Client: The target is antibiotic biosynthesis monooxygenase from Acinetobacter: MLTVIAEIICHSEQDFKAVLDSFNNIREQVLQEPGCHLYDVHIDHPAVESALQTKVPFSIMMYEKWESMQHLETHMHSVNMQQHAQATEGAVAHVQIRILEAQ

The starting antibody Fv is: VH: QVQLQQSGPRLVRPSQTLSLTCAISGDSVSNSIPQDSWIRQSPSRGLEWLGRTLDAEKPLNYYAVSVKSRITVNPDTSRNQFTLQLNSVTPEDTALYYCAREEFDEDTGESTFYWGQGTLVTVSS VL: QSALTQPASVSGSPGQSITISCTGTSSDPGAFLFMSWYQQHPDKAPKVLLYDVSKRASGVSSRFSGSKSGNTASLTISGLQAEDQADYHCSSETYYMKLVFGGGTKLTVL

A model of the two together, with the target as the first chain:
């Protein structure tokens, strides 16, 4: 079981909405892909004001669980991800992906 | 095995449309939708990816920024081929043009790559 | 707009190991998510050696290996052989699944 954390940072408010909409539009279909156990879209909590929180403007945090690297690689070749790539063209400023093992 | 065979003109005049065809033969072992690309090569520019098509329920097409206003890449599933159309060519479009296919095997997580033989296209008066 | 920088040429002797670098020159991290390497002999189409940074294409010798650190991908050829004399190209696939190529590296086996 792999935990995947992906941080996506967009160029502007408009780009952020486009990328966020794309993730939300494909989520149900991605959850039906082989080996997908979790595919959750997060943004900075809009109401939290705390010294504990570092806010990143126009950021999206993906929290995913995949059964194996092979399932994750199949996902990266999927029509869902191909559609996401078209929908988000030019919108993404930074991507960081971490593939994690639970301890 | 998949084989890619290219066809099309070797000489095109400036301002005309360059049209190339890549015919696909042989048996695929992949159950994913293949990715079909056009790539060109010239001494001054090196290798240059032009675009890609995936023949999903609706074709998904990707084009390099440098040619996006002039290019169309289309599948032709009924003839088991895909095509390149590049409009309004200039002498700077003179290059060796390749078609290529990537097939992904969902069972092994491995990709297989196929290239056409190349077509040298000269854009000249 | 992203460019990949490769050395114009490298050389080595039979039996040695050599490394060819490919470095991104853009600040766009999407341009460097997936790196691939191609071998091209004179008058031949390019052949994929490595894809997804370190995966070998079918039929490619284990003498070819790949790695990535930051914005730099590396192709290492161990046990250099005369037939390895060729041009070597790198490419990167962006977040939008578009490809860019490096300028190529001519490998000479002396």
């Amino acid at each position: 079981m792999l935990t995947v954390i992906a941080e996506i940072i967009c160029h502007s408010e408009q780009d952020f909405k486009a990328v966020l909409d794309s993730f939300n539009n494909i989520r149900e279909q991605v959850l039906q892909e082989p080996g997908c156990h979790l595919y959750d879209v997060h943004i900075d909590h809009p109401a939290v004001e705390s010294a504990l929180q570092t806010k990143v403007p126009f950021s999206i945090m993906m929290y995913e669980k995949w059964e194996s690297m092979q399932h994750l690689e199949t996902h990266m070749h999927s029509v869902n991800m191909q559609q996401h790539a078209q929908a988000t063209e030019g919108a993404v400023a930074h991507v960081q992906i971490r593939i994690l093992e639970a301890q | 095995q998949v084989q890619l065979q290219q066809s099309g003109p070797r000489l095109v005049r400036p301002s005309q449309t360059l049209s190339l065809t890549c015919a696909i033969s042989g048996d695929s072992v992949s159950n994913s939708i293949p990715q079909d690309s056009w790539i060109r090569q010239s001494p001054s520019r090196g290798l240059e990816w032009l675009g890609r098509t995936l023949d999903a329920e609706k074709p998904l097409n990707y084009y390099a920024v440098s040619v996006k206003s002039r290019i169309t890449v289309n599948p032709d599933t009924s003839r088991n081929q895909f095509t390149l159309q590049l409009n309004s060519v200039t002498p700077e479009d003179t290059a060796l043009y390749y078609c290529a296919r990537e097939e992904f095997d969902e069972d092994t997580g491995e990709s297989t790559f196929y290239w056409g033989q190349g077509t040298l296209v000269t854009v000249s008066s | 707009q992203s460019a990949l920088t490769q050395p114009a040429s490298v050389s080595g002797s039979p039996g040695q190991s050599i490394t060819i670098s490919c470095t991104g020159t853009s600040s766009d991290p999407g341009a460097f998510l997936f790196m691939s390497w191609y071998q091209q002999h004179p008058d031949k189409a390019p052949k994929v050696l490595l894809y997804d940074v370190s995966k070998r294409a079918s039929g490619v010798s284990s003498r070819f290996s790949g790695s990535k650190s930051g914005n730099t991908a590396s192709l290492t050829i161990s046990g250099l052989q005369a037939e390895d004399q060729a041009d070597y190209h790198c490419s990167s696939e962006t977040y939008y699944m578009k490809l860019v190529f490096g300028g190529g590296t001519k490998l000479t086996v002396l």

Consultant: All the structures and binding outcomes here are computed predictions, not measurements.

Client: The first trial is light-chain P29V, numbering sequentially along each chain. Pro29, in CDR-L1, rests against target Ala93 and His94. Should I expect a boost in binding?

Consultant: Yes, a boost is predicted, and this becomes the running best. Val29 makes no steady target contact. Heavy-chain Thr108 gains a backbone hydrogen bond to target Gln70, while heavy-chain Tyr62 loses a hydrogen bond to target Gln82, so the contacts don't clearly explain the gain.

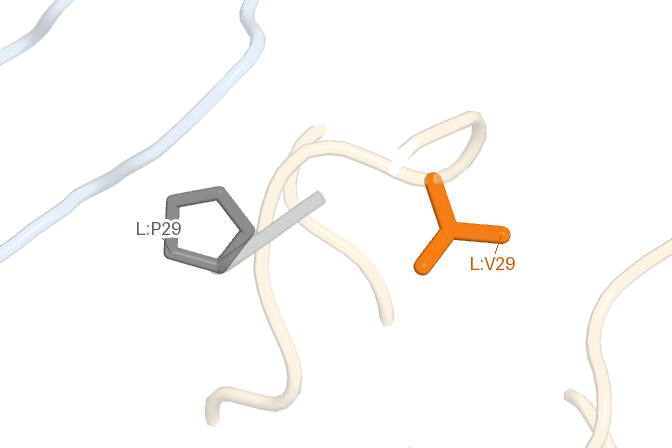
Light-chain P29V, old side chain gray and new orange, with no target residue (blue in other close-ups) near enough to draw. The close-ups each come from a single predicted structure, whose polar contacts are dashed; the description keeps to bonds found in a majority of the models.

Client: Next come heavy-chain L60F and F104P with light-chain Y96F and K98D. On the target, Leu60 touches Gln82; Phe104 touches Glu73, Thr74 and His77; Tyr96 grips Thr88 through Val92; and Lys98 pairs with Glu89. Better or worse?

Consultant: Far worse, by prediction, and no reliable pose emerges. Aspartate may repel target Glu89, and phenylalanine lacks tyrosine's hydroxyl, but no single mutation can be blamed.

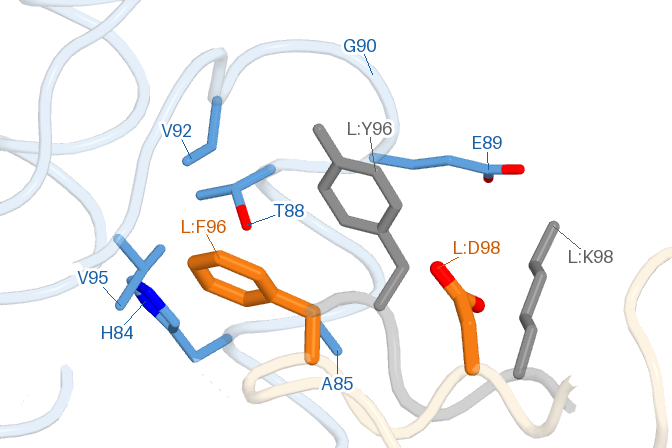
Light-chain Y96F and K98D with target Thr88, Glu89, Gly90 and Val92.

Client: Now take heavy-chain L54F, D55L and F104Y with light-chain E93V. Leu54 touches target Gln82, Asp55 grazes target Val79, Phe104 lies against target Glu73, Thr74 and His77, and Glu93 has no steady contact. How does this compare with the running best?

Consultant: It is predicted to bind better, and all four are kept. Phe54, in CDR-H2, spans target His77, Val79 and Gln82, while Tyr104, in CDR-H3, hydrogen-bonds to target Thr74. Broader packing and the added bond plausibly help, though neither is isolated.

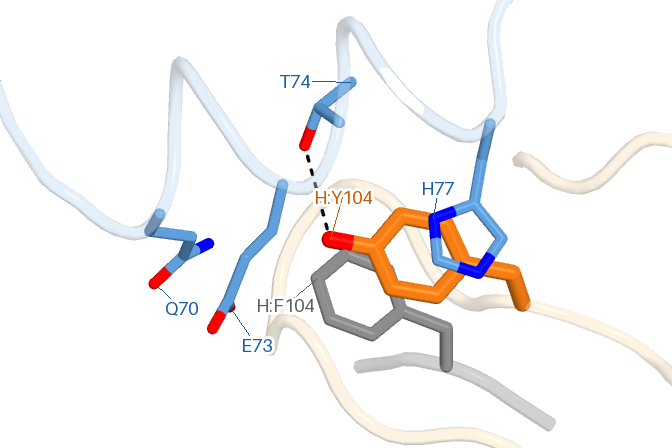
Heavy-chain F104Y with target Gln70, Glu73, Thr74 and His77.

Client: Would heavy-chain Y104G with light-chain F34M, K55R and Y96T be preferred? On the target, Tyr104 contacts Thr74 and His77, Phe34 touches Met76 and His77, Lys55 pairs with Glu73, and Tyr96 holds Thr88 through Val92.

Consultant: No, the running best is predicted to bind far better. The variant cannot be placed with confidence. Removing three aromatic side chains probably strips away too much packing.

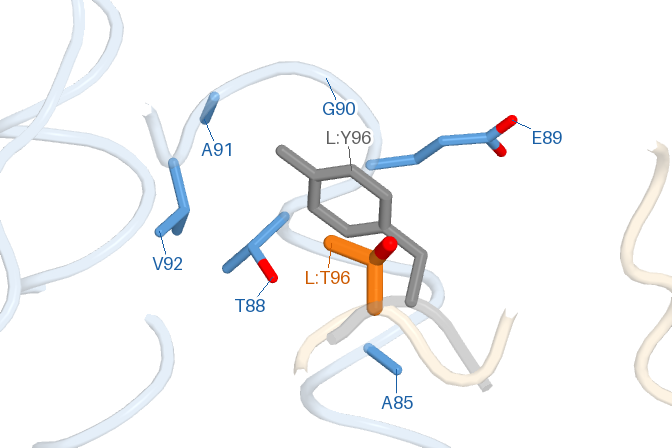
Light-chain Y96T with target Ala85 and Thr88 through Val92.

Client: Light-chain Tyr96, in CDR-L3, lies against target Thr88, Glu89, Gly90 and Val92, and hydrogen-bonds to the target backbone at Gly90, Ala91 and Val92. Say whether Y96T alone raises binding.

Consultant: It doesn't; predicted binding falls sharply. Thr96 only grazes target Ala85. It seems too short to reach the loop that tyrosine holds, and this one mutation suffices for a large loss.

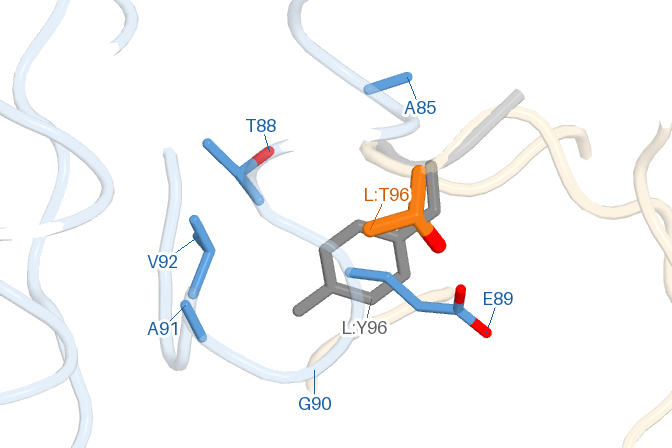
Light-chain Y96T beside target Ala85, Gly90, Ala91 and Val92.

Client: Light-chain Ser27, in CDR-L1, just brushes target Ala93. Should I expect S27F to boost binding?

Consultant: No, expect a decline. Phe27 meets target Val92, and light-chain Phe32 gains target Met76 and Ile97. However, heavy-chain Phe54 and Tyr62 lose their packing against target His77 and Gln82, respectively. The bulky ring may shift the binder at the heavy chain's expense.

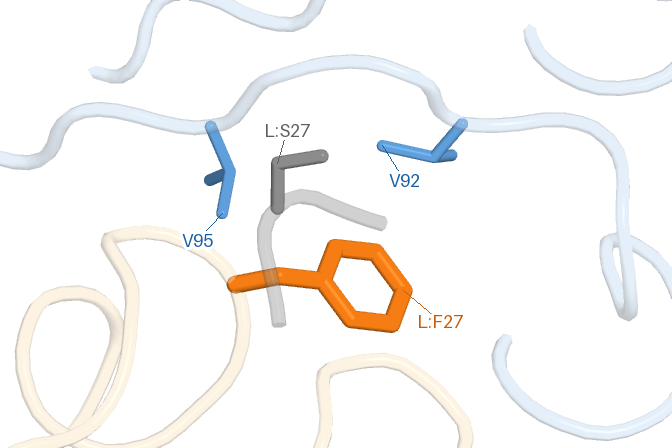
Light-chain S27F with target Val92 and Val95.

Client: Light-chain Y96Q replaces the tyrosine holding target Thr88 through Val92. Would binding be better or worse?

Consultant: Worse, the prediction says. Gln96 only skims target Ala85, Thr88, Glu89, Gly90 and Val92. Glutamine can form hydrogen bonds, but its flexible chain apparently cannot replace a rigid ring that both packs and positions a hydroxyl.

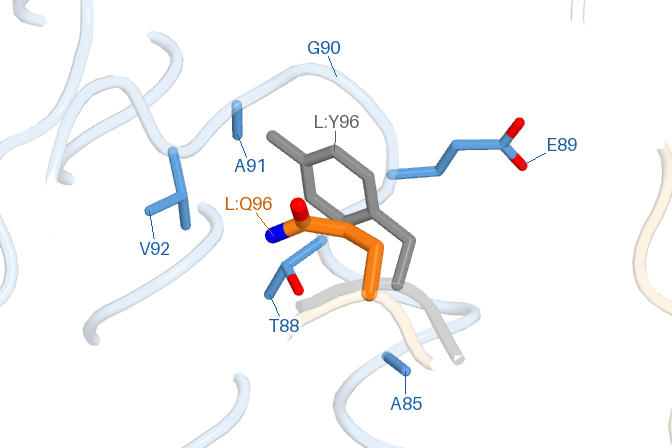
Light-chain Y96Q with target Ala85 and Thr88 through Val92.

Client: Next are heavy-chain L60T and N61H with light-chain Y96S. Leu60 touches target Gln82 and Gln86, Asn61's backbone bonds to that same Gln86, and Tyr96 holds the target's Gly90 loop. How does the variant compare?

Consultant: It is predicted to bind worse than the running best. Thr60 keeps only target Gln86, and His61 preserves the backbone bond, which needs no particular side chain. Ser96 touches target Glu89 and bonds to the target's Gly90 backbone. That reduced grip probably contributes.

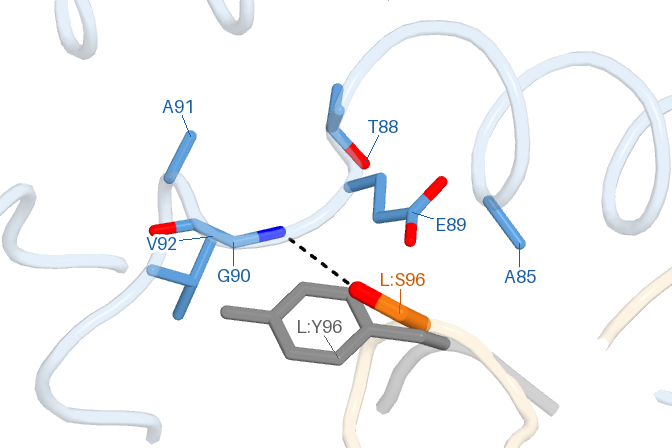
Light-chain Y96S with target Glu89, Gly90 and neighboring residues.

Client: Consider heavy-chain L60I and Y104N with light-chain Y96F. On the target, Leu60 touches Gln82 and Gln86, Tyr104 contacts Thr74 and His77, and Tyr96 bonds to the loop backbone. Would this be preferred?

Consultant: No, its modelled binding is far worse. Ile60 keeps both contacts, but Asn104 retains only target His77, and heavy-chain Glu106 loses target Gln70 and Thr74. Phe96 packs as tyrosine does but makes none of its hydrogen bonds. That suggests the hydroxyl matters, although the CDR-H3 losses could also be responsible.

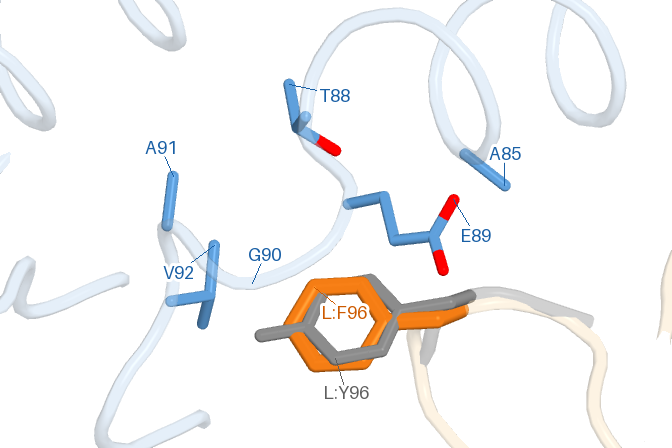
Light-chain Y96F with target Ala85 and Thr88 through Val92.

Client: Light-chain Tyr95, in CDR-L3, hydrogen-bonds to target His84 and nestles against it and target Val92 and Val95. Does Y95H raise binding?

Consultant: It doesn't; it greatly lowers predicted binding. His95 keeps the two valines but loses target His84 entirely. The smaller ring presumably lacks tyrosine's reach.

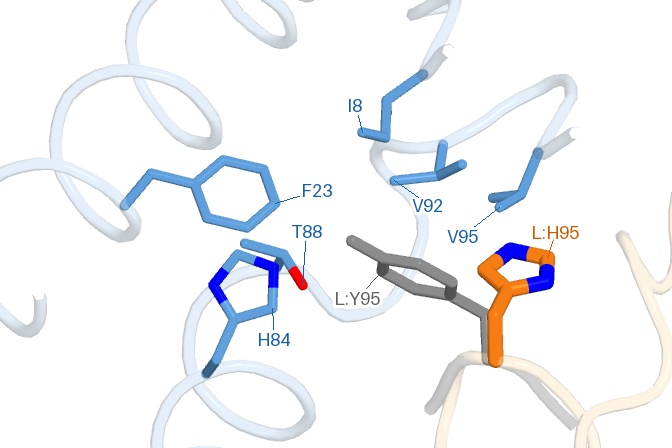
Light-chain Y95H with target Ile8, Phe23, His84, Thr88, Val92 and Val95.

Client: Heavy-chain Ser30, in CDR-H1, has no steady target contact. Should I expect a boost from S30P?

Consultant: No, expect about the same binding, so the running best stays. Pro30 makes no steady contact either, and the loop seems to tolerate its stiffer backbone.

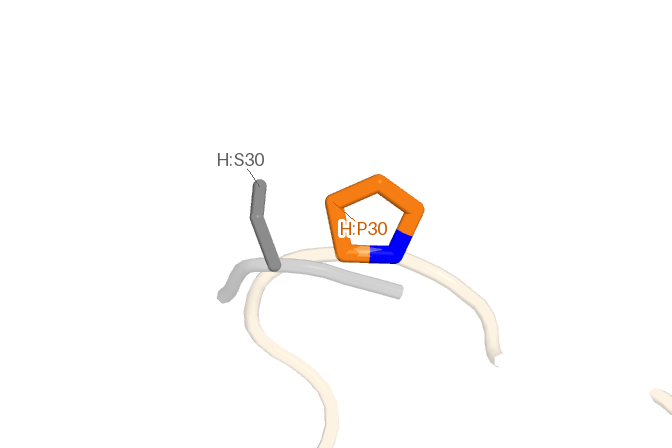
Heavy-chain S30P, with no target residue close enough to draw.

Client: What about heavy-chain A56Y, L60Q and Y104F? On the target, Ala56 grazes Val79, Leu60 touches Gln82 and Gln86, and Tyr104 contacts Thr74 and His77. Better or worse?

Consultant: Much worse, as modelled. Tyr56 settles against target Val79, but Gln60 merely brushes that residue, and Phe104 keeps only target Thr74. Heavy-chain Asn61 and Lys68 lose their links to target Gln86 and Glu89. A disturbed CDR-H2 may be the cause, but the mutations aren't separated.

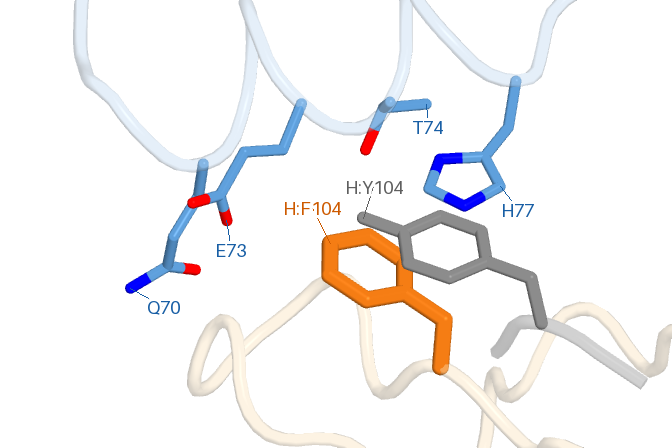
Heavy-chain Y104F with target Gln70, Glu73, Thr74 and His77.

Client: Heavy-chain P34I and F113Y and light-chain A57P alter CDR-H1, CDR-H3 and CDR-L2, all at residues without steady target contacts. How does this compare?

Consultant: It is predicted to bind better, and all three join the running best. None makes steady contact itself. However, heavy-chain Ile33 now meets target His77, and light-chain Phe32 and Met97 meet target Met76 and Met81, although heavy-chain Lys68 loses its salt bridge to target Glu89. The mutations may act indirectly by reshaping the loops.

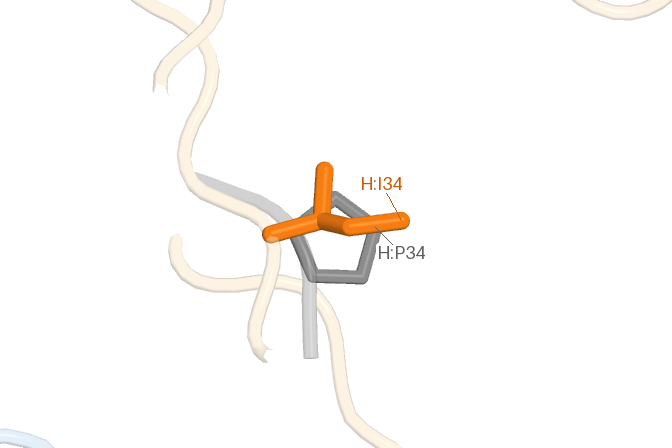
Heavy-chain P34I, with no target residue close enough to draw.

Client: Next are heavy-chain F54L and D107T with light-chain P57A. Phe54 covers target His77, Val79 and Gln82, Asp107's backbone bonds to target Gln70, and Pro57 has no steady contact. Would this be preferred?

Consultant: No, the running best is expected to bind far better. Leu54 reaches only target Gln82, Thr107 loses the bond, and Ala57 stays out of steady contact. Losing the ring's broad coverage is a plausible cause, though not an isolated one.

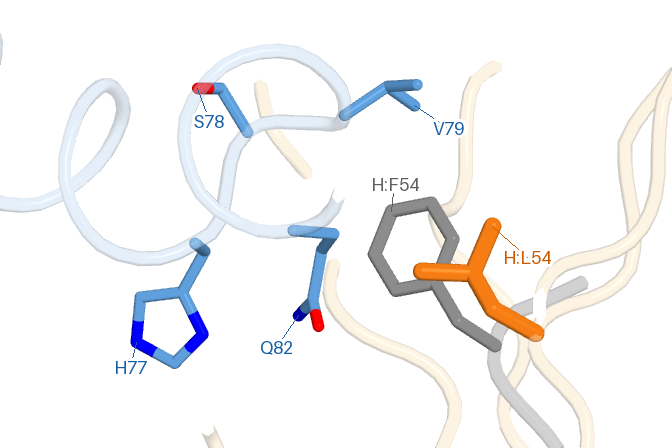
Heavy-chain F54L with target His77, Ser78, Val79 and Gln82.

Client: Take heavy-chain R52D with light-chain D28S, Y95Q and M97I. On the target, Arg52 bonds to Gln82; Tyr95 holds His84, Val92 and Val95; and Met97 touches Met81 and Ala85. Asp28 has no steady contact. Say whether these raise binding.

Consultant: They don't; predicted binding drops steeply. Asp52 loses target Gln82, and Ile97 shifts onto it. Ser28 and Gln95 only graze the target, and light-chain Tyr96 loses part of its hold. A loosened CDR-L3 probably contributes, consistent with Y95H.

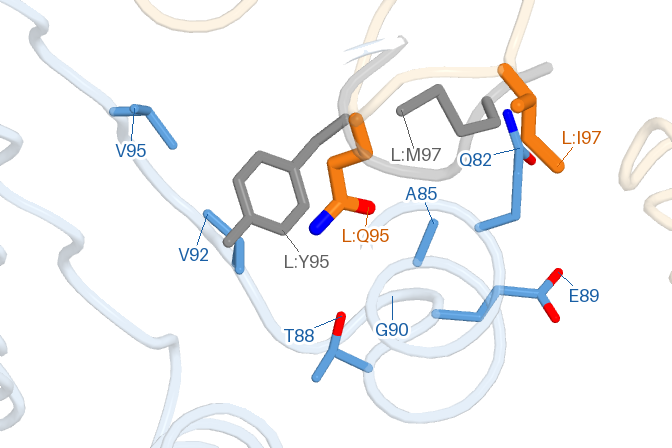
Light-chain Y95Q and M97I with target Gln82, Ala85, Gly90, Val92 and Val95.

Client: Heavy-chain Ile33 touches target His77, while heavy-chain Arg52 and Asn61 bond to target Gln82 and Gln86. Should I expect a boost from I33F, R52I and N61Q?

Consultant: No, expect a decline. Phe33 touches target His77 and Ser78, and Gln61 keeps the backbone bond, but Ile52 loses contact. That missing hydrogen bond, with reduced packing on target Thr74, Met76 and Gln86, may outweigh the added contact.

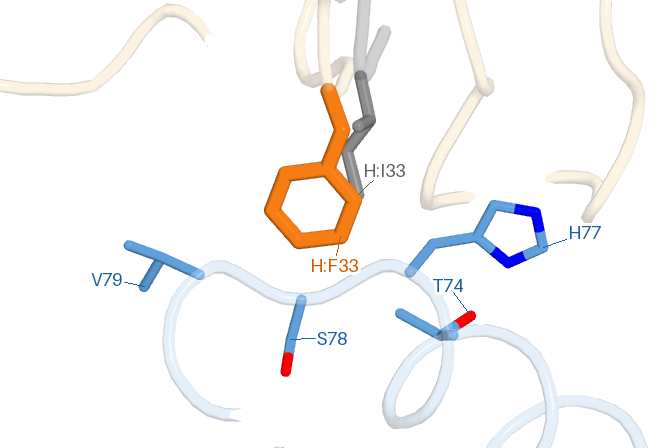
Heavy-chain I33F with target Thr74, His77, Ser78 and Val79.

Client: Heavy-chain Tyr104 lies against target Glu73, Thr74 and His77, hydrogen-bonding to the threonine. Heavy-chain Glu106 and Asp107 make backbone bonds to target Gln70. Would binding be better or worse after Y104F, E106T and D107T?

Consultant: Neither; it is predicted to be similar, so the running best stays. Phe104 keeps the packing without the hydrogen bonds, and both new threonines keep the backbone bonds. The hydroxyl and the two negative charges appear dispensable in this combination.

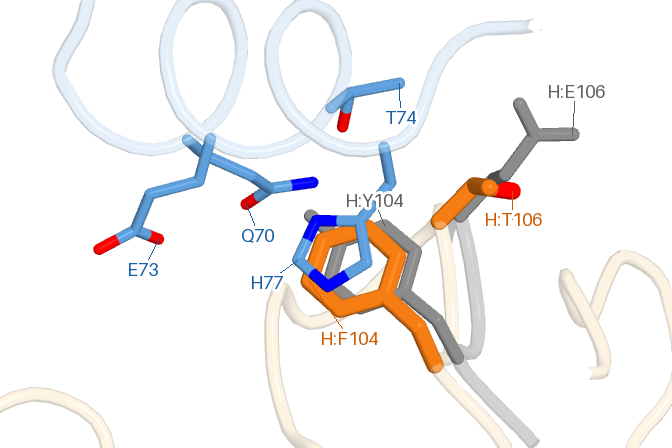
Heavy-chain Y104F and E106T with target Gln70, Glu73, Thr74 and His77.

Client: Which design is best overall?

Consultant: It carries heavy-chain P34I, L54F, D55L, F104Y and F113Y with light-chain P29V, A57P and E93V. It is predicted to bind far better than the start, with a confidently modelled interface: VH: QVQLQQSGPRLVRPSQTLSLTCAISGDSVSNSIIQDSWIRQSPSRGLEWLGRTFLAEKPLNYYAVSVKSRITVNPDTSRNQFTLQLNSVTPEDTALYYCAREEYDEDTGESTYYWGQGTLVTVSS VL: QSALTQPASVSGSPGQSITISCTGTSSDVGAFLFMSWYQQHPDKAPKVLLYDVSKRPSGVSSRFSGSKSGNTASLTISGLQAEDQADYHCSSVTYYMKLVFGGGTKLTVL

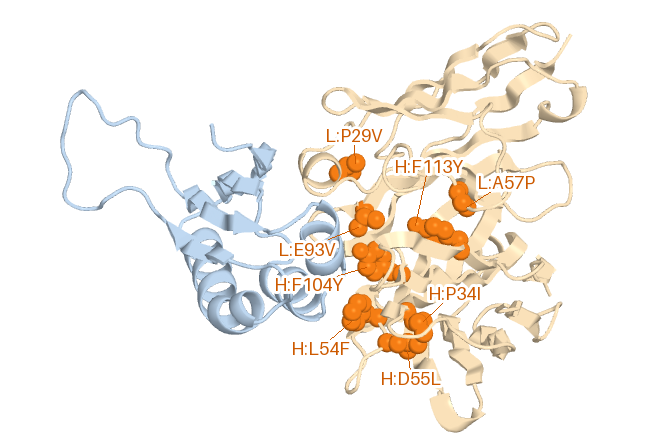
The final complex, target pale blue and binder pale orange, with side chains that differ from the start as orange spheres.

Client: What does this target want from a binder?

Consultant: The predictions most clearly favor two light-chain tyrosines: Tyr95 reaching target His84, and Tyr96 bonding to the target backbone from Gly90 to Val92. Single mutations support both.

Evidence from combined mutations favors aromatic rings at heavy-chain 54 and 104, flanking target His77, with the hydroxyl at 104 apparently optional. The best design also places heavy-chain Arg52, Leu60 and Tyr62 around target Gln82, light-chain Phe32, Phe34 and Met97 against target Met76 or Met81, and light-chain Lys55 and Lys98 opposite target Glu73 and Glu89. Heavy-chain 61, 106 and 107 bond through their backbones and can keep those bonds with other side chains.

The predictions argue against shrinking the interface aromatics or putting a bulky ring at light-chain 27. They also favor exploring loop positions without direct target contact, where mutations may help their neighbors pack.